# Nanobody mutations at the interface with a DUF4258 domain-containing protein

The target is a DUF4258 domain-containing protein from Rugosimonospora.

Target sequence: MRRHRRMVGNIIQERLARLSELSRSELEQQLGLPAEHLVMGEDQRPYLMTSVLMRRPDGSIWAHVYVATGGWDEVEPVIRSAALIR

Starting nanobody, numbered sequentially along the chain: QVQLQESGGGLVQAGGSLRLSCTASGRTSRRSVVGWFRQAPGKDREFVAAITSRRGEIDNAGSVKGRFTISRDNAKNTVYLQMNSLKPEDTAVYYCAARMFVLNRGDKFINYWGQGTQVTVSS

All structures and binding effects described here are computed, not measured.

## CDR contacts with the target's strands and loops

The interaction between the target and the R31H+L103Y variant is predicted to suffer. In the parent sequence, R31 of CDR1 rests against target P34, and L103 of CDR3 against target M54. Both become rings that may fit these spots less well, but the variant cannot be placed reliably, so its contacts are unknown.

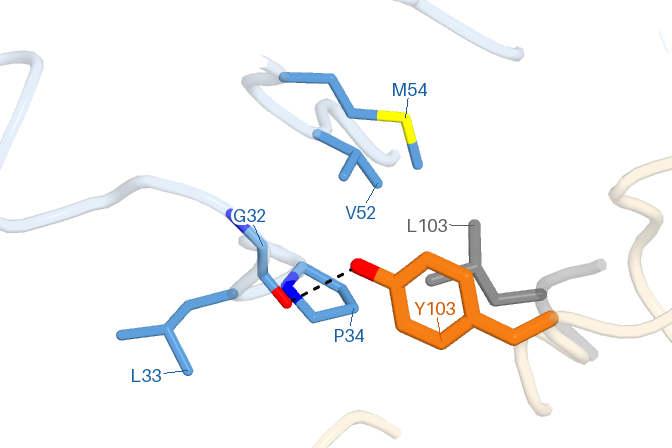
L103Y near target P34, V52 and M54, with the old side chain gray, the new one orange and target residues blue. These views use one predicted model apiece and draw its polar contacts as dashes; the discussion ignores those that don't recur across predictions.

Checked in silico, T52R+F101M looks like a downgrade. T52 of CDR2 only grazes target E36 and L38, while F101 of CDR3 lies against target T50 and Y66. The variant's pose is unresolved; arginine may be too long, or methionine may miss the flat contact a ring provides.

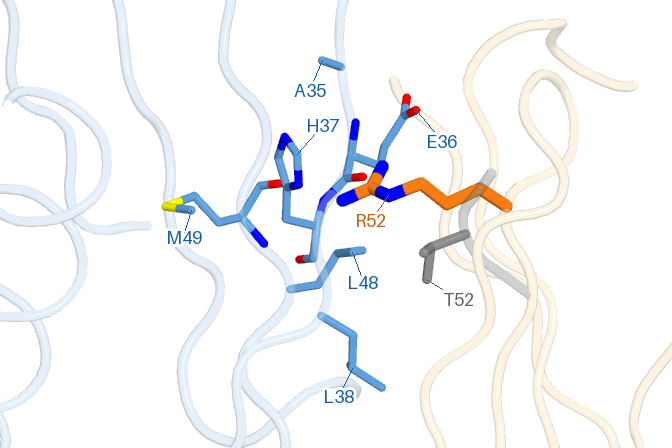
T52R, overlaid on the parent pose, near target E36, H37 and L38.

Compared with the parent sequence, A98K+L103D is predicted to bind worse. Both CDR3 mutations put charge beside hydrophobic side chains, since A98 brushes target W72 and L103 meets target M54. That mismatch is a plausible cause, although no dependable pose confirms it.

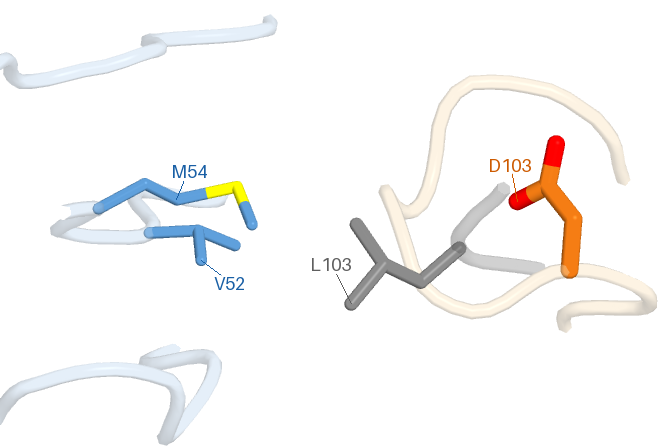
L103D beside target V52 and M54.

The modelled interaction suffers with V33R+R54G. V33 of CDR1 sits among target E36, L48 and W72, and R54 of CDR2 leans on target A35. The variant's placement is uncertain. Arginine may crowd valine's largely nonpolar site, while glycine leaves no side chain to reach target A35.

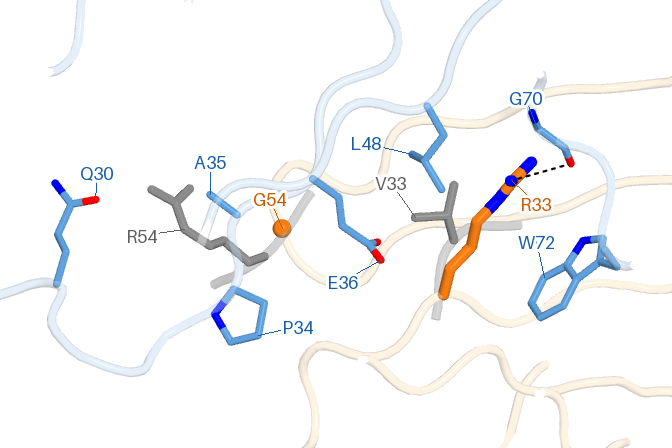
V33R+R54G near target A35, E36, L48 and W72.

R99Q+F109W also looks like a downgrade in silico. In CDR3, R99 contacts target L48 and W72 and hydrogen-bonds to the target G71 backbone, while F109 lies against target Y66, V67, A68 and P77. A shorter polar residue or a larger ring could disturb this region, but the pose is too uncertain to say which.

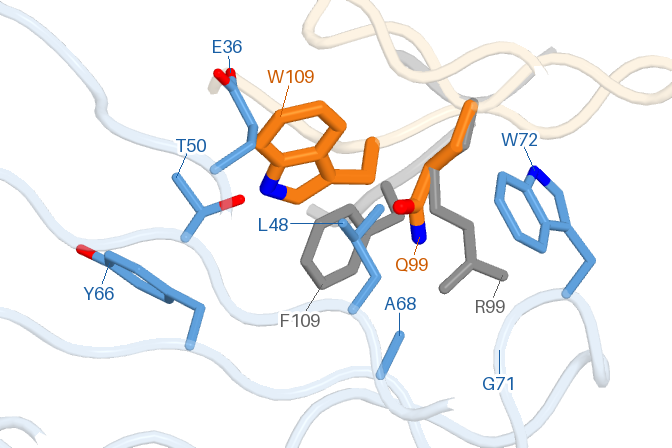
R99Q+F109W, overlaid on the parent pose, near target L48, Y66, G71 and W72.

Predicted binding of A50F+L103T is worse than the parent's. A50 of CDR2 lightly touches target L38 and W72, where a phenyl ring may lack room, and threonine offers target M54 less nonpolar surface than leucine. No reliable pose emerges. All three replacements of L103 so far fare worse, each alongside another mutation.

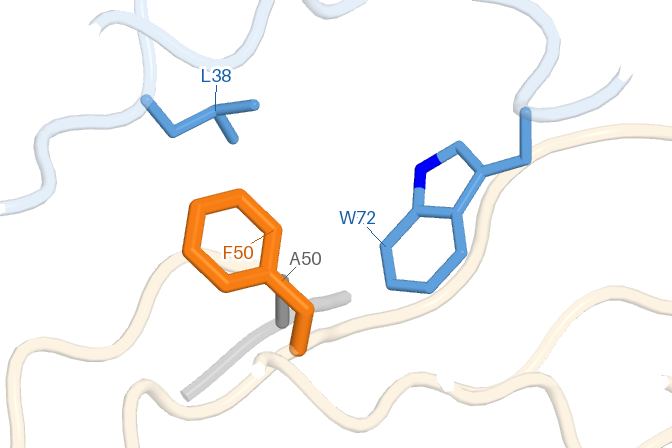
A50F beside target L38 and W72.

## CDR3 and its neighbors around target L48 and W72

The interaction with the R99L+N111S variant is predicted to benefit greatly. L99 gives up arginine's hydrogen bond to target G71 but still contacts target L48 and W72, now without a charge beside these hydrophobic residues. Where N111 only skimmed target W72 and D73, S111 hydrogen-bonds to the target W72 backbone. Either change may drive the gain, and this variant becomes the parent sequence.

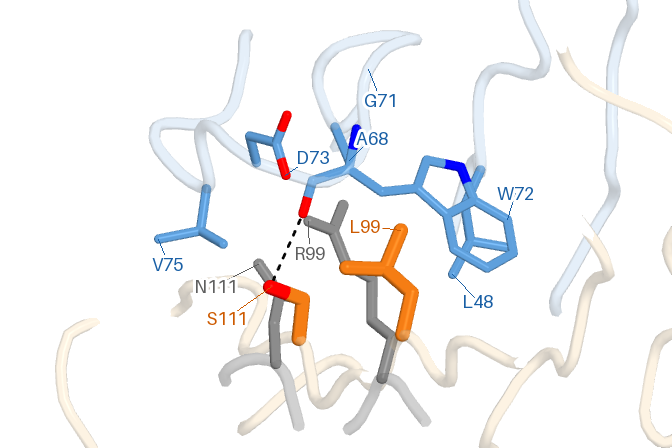
R99L+N111S near target L48, G71, W72 and D73.

In silico, L99K+D107V looks like a major downgrade. Lysine returns a charge to the site beside target L48 and W72, and valine cannot make the hydrogen bond from D107 to target Y66. Both are possible costs, though the variant has no trustworthy pose.

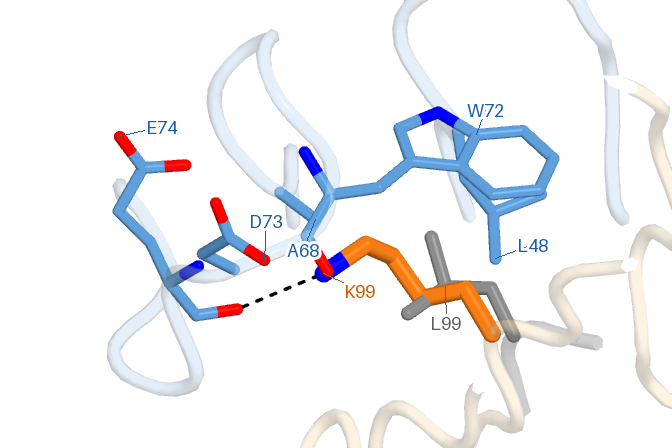
L99K near target L48, A68 and W72.

Against the parent sequence, S53N+L99G is predicted to bind far worse. Position 53 of CDR2 has no consistent target contact before or after, whereas G99 keeps only a faint touch on target L48 and W72. Binder F47 gains contact with target L38, but the binder loses the D107 hydrogen bond and the contacts from D59 to target M40 and F109 to target V67. Removing leucine probably leaves a gap that loosens the surrounding interface.

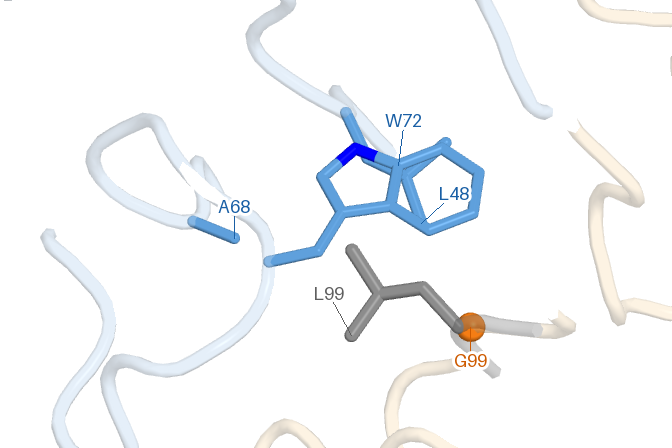
L99G beside target L48, A68 and W72.

The computed interaction suffers badly with L99F+F109Y. In the parent sequence both binder residues touch target L48, and F109 also meets target Y66, V67, A68, V75 and P77. Enlarging both may overfill their shared space, although the new contacts cannot be established.

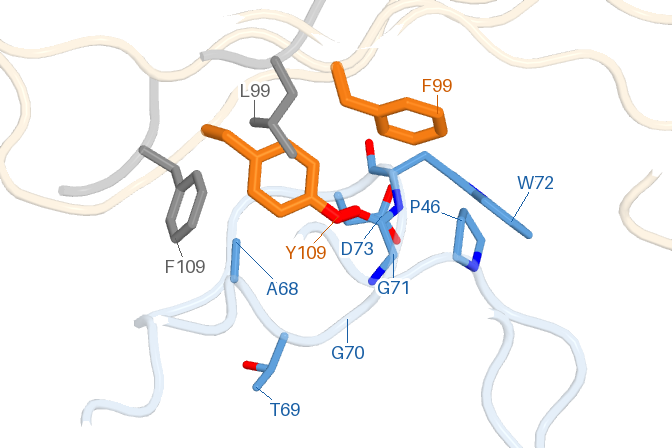
L99F+F109Y near target P46, A68, G71 and W72.

Checked computationally, S53Y+F109I looks like a steep downgrade. Tyrosine adds bulk where S53 has no stable target contact, and branched isoleucine may fail to cover the broad patch under the F109 ring, from target L48 to P77. The binding mode is unresolved.

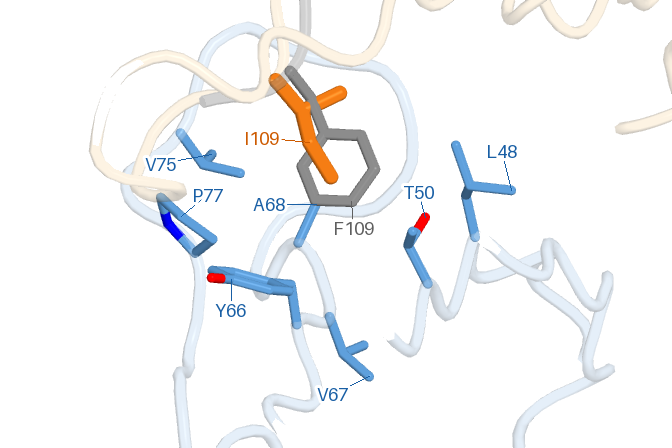
F109I near target L48, Y66, A68 and P77.

S53I+L99F is predicted to bind far worse than the parent and cannot be positioned with confidence. S53 has no regular target contact to lose, while L99 fits against target L48 and W72. A second large drop with F99 suggests that a ring suits this site poorly, though S53I may contribute.

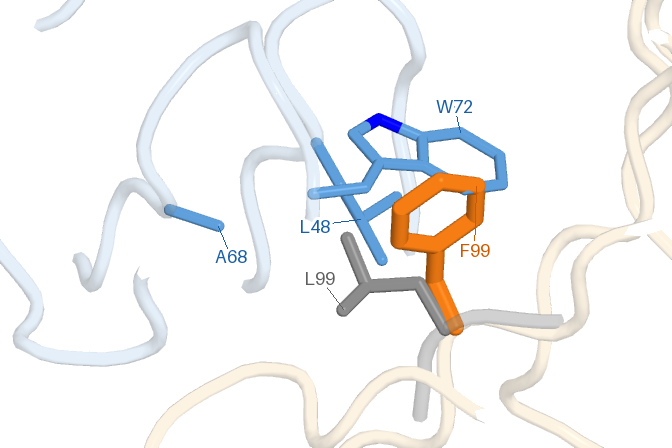
L99F, overlaid on the parent pose, beside target L48, A68 and W72.

The predicted interaction suffers sharply with E57Q+S111G. E57 of CDR2 only brushes target E36, H37 and L38, so its contacts explain little. Glycine removes the S111 hydroxyl, presumably costing the hydrogen bond to target W72, and makes CDR3 more flexible. The variant's pose remains uncertain.

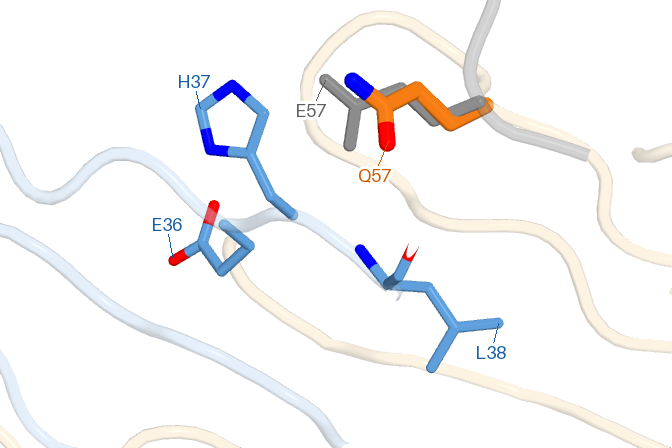
E57Q, overlaid on the parent pose, near target E36, H37 and L38.

A98H+L99Y looks like a large downgrade in silico, again without a dependable pose. Two adjacent rings replace an alanine that grazes target W72 and a leucine that contacts target L48 and W72. Crowding is a reasonable inference, consistent with both F99 variants.

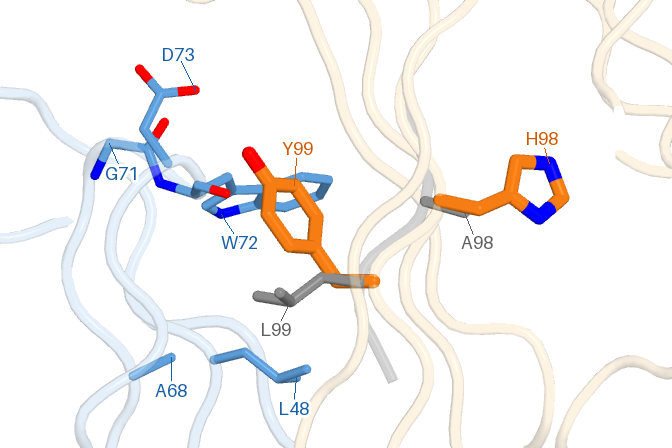
A98H+L99Y, overlaid on the parent pose, near target L48, G71 and W72.

## CDR3 along target T50 and Y66

Predicted binding of R31N+F109Y is about equivalent to the parent's. R31, which forms a salt bridge with target E36 in the parent, gives way to an asparagine resting on target P34. Y109 keeps most of phenylalanine's contacts and adds hydrogen bonds to target T50 and the backbones of target L48, T50, Y66 and V75. These gains may offset the lost salt bridge, and the parent sequence is retained. Tyrosine can evidently fit here, which points toward F99 as the difficulty in L99F+F109Y.

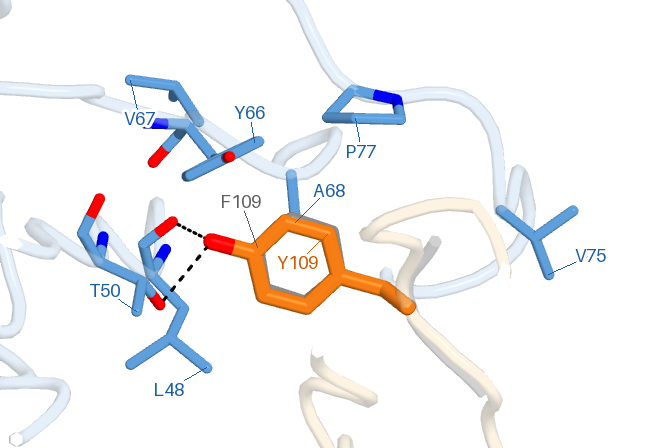
F109Y near target L48, T50, Y66 and V75.

The interaction with D107P+F109Y is predicted to benefit. P107 loses aspartate's hydrogen bond to target Y66 but still lies against that residue, and may stiffen CDR3. Y109 contacts target L48, Y66, V67, A68 and P77, with hydrogen bonds to target T50 and the backbones of target L48, T50 and Y66. Its hydroxyl plausibly satisfies polar groups that phenylalanine cannot. Neither mutation is tested alone, and both enter the parent sequence.

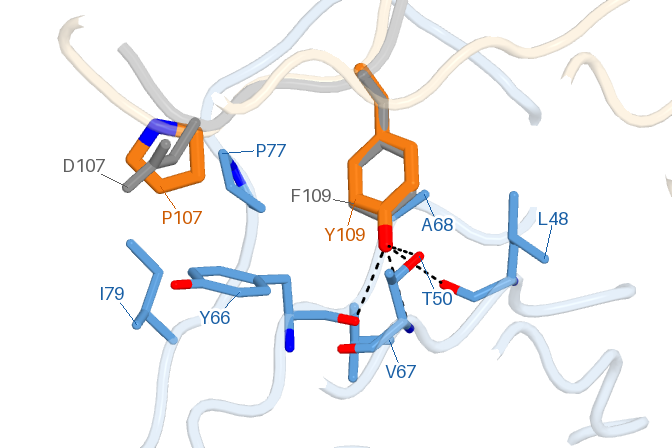
D107P+F109Y near target L48, T50, Y66 and P77.

## CDR2 and the target's W72 loop

Evaluated in silico, G35Y+S111D looks like a severe downgrade. G35 of CDR1 just reaches target W72, perhaps leaving no room for tyrosine. S111 hydrogen-bonds to target W72 and E74, and aspartate there would bring negative charge toward target D73 and E74. Without a reliable pose, crowding and repulsion both remain conjecture.

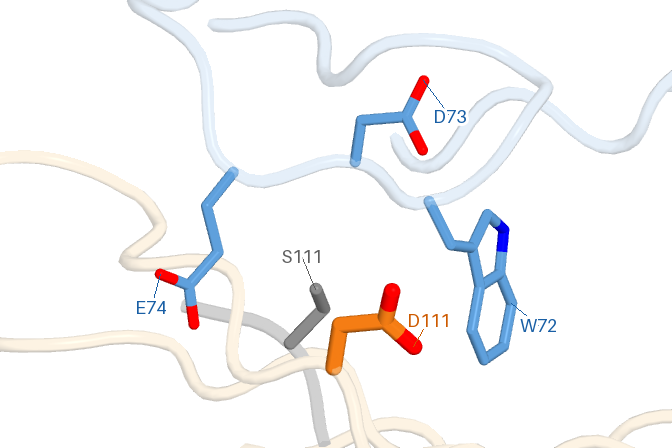
S111D, overlaid on the parent pose, beside target W72, D73 and E74.

Compared with the parent sequence, G56D+I58L is predicted to bind better. Neither CDR2 position previously holds a consistent target contact. D56 now skims target E36 and L38, while L58 settles against target L38, V39, M40 and P46. Binder V33 and T52 also gain contact with target L38, though Y109 loses its hydrogen bond to the target L48 backbone. Fuller coverage of this hydrophobic patch probably explains the gain, and both mutations are carried forward.

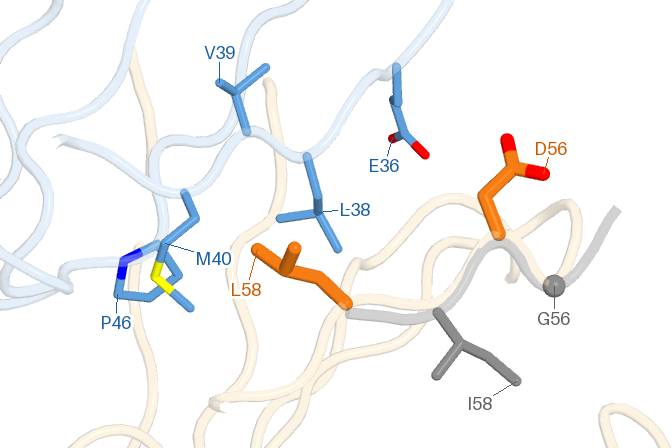
G56D+I58L, with the parent laid onto the variant's pose, near target E36, L38, M40 and P46.

The modelled interaction suffers with K108L+S111T. K108 of CDR3 only grazes target P77, and leucine makes similarly slight contact with target V75 and P77. T111 keeps the hydrogen bond to the target W72 backbone and adds contact with that residue, but binder S53 loses a hydrogen bond to target E36. The local contacts do not explain the decline.

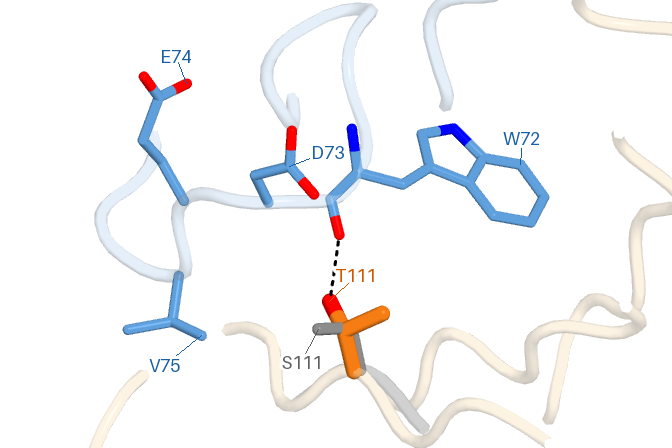
K108L+S111T, showing S111T beside target W72, D73, E74 and V75.

## The interface as a whole

The best design carries G56D+I58L+R99L+D107P+F109Y+N111S. Its predicted binding is far better than that of the starting nanobody, and its modelled interface is moderately confident.

Final sequence: QVQLQESGGGLVQAGGSLRLSCTASGRTSRRSVVGWFRQAPGKDREFVAAITSRRDELDNAGSVKGRFTISRDNAKNTVYLQMNSLKPEDTAVYYCAALMFVLNRGPKYISYWGQGTQVTVSS

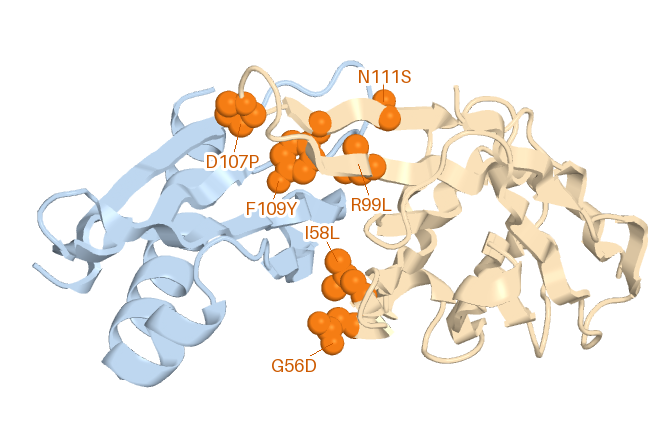
The whole final complex, with the target pale blue, the binder pale orange and side chains that differ from the start as orange spheres.

The predictions favor nonpolar coverage of three target regions, supported by uncharged hydrogen-bonding groups. Because all mutations come in pairs, individual preferences are inferences. Around target L48 and W72, they favor leucine at binder position 99 and serine at 111, with binder V33, F37, A50 and A97 completing the contact with the tryptophan. Along target T50 and Y66, they favor binder F101, proline at 107 and a tyrosine at 109 that combines ring contact with hydrogen bonds. Over target L38, M40 and P46, they favor leucine at binder position 58, introduced together with D56, and supported by framework F47 and by T52. Binder S53 adds a hydrogen bond to target E36.

The predictions disfavor variants with charge, glycine or an aromatic ring at binder position 99, tryptophan or isoleucine at 109, or large side chains at 35, 50 and 98 beside target W72. They also favor leaving binder L103 and S111 in place, since every variant that replaces either is expected to bind less well.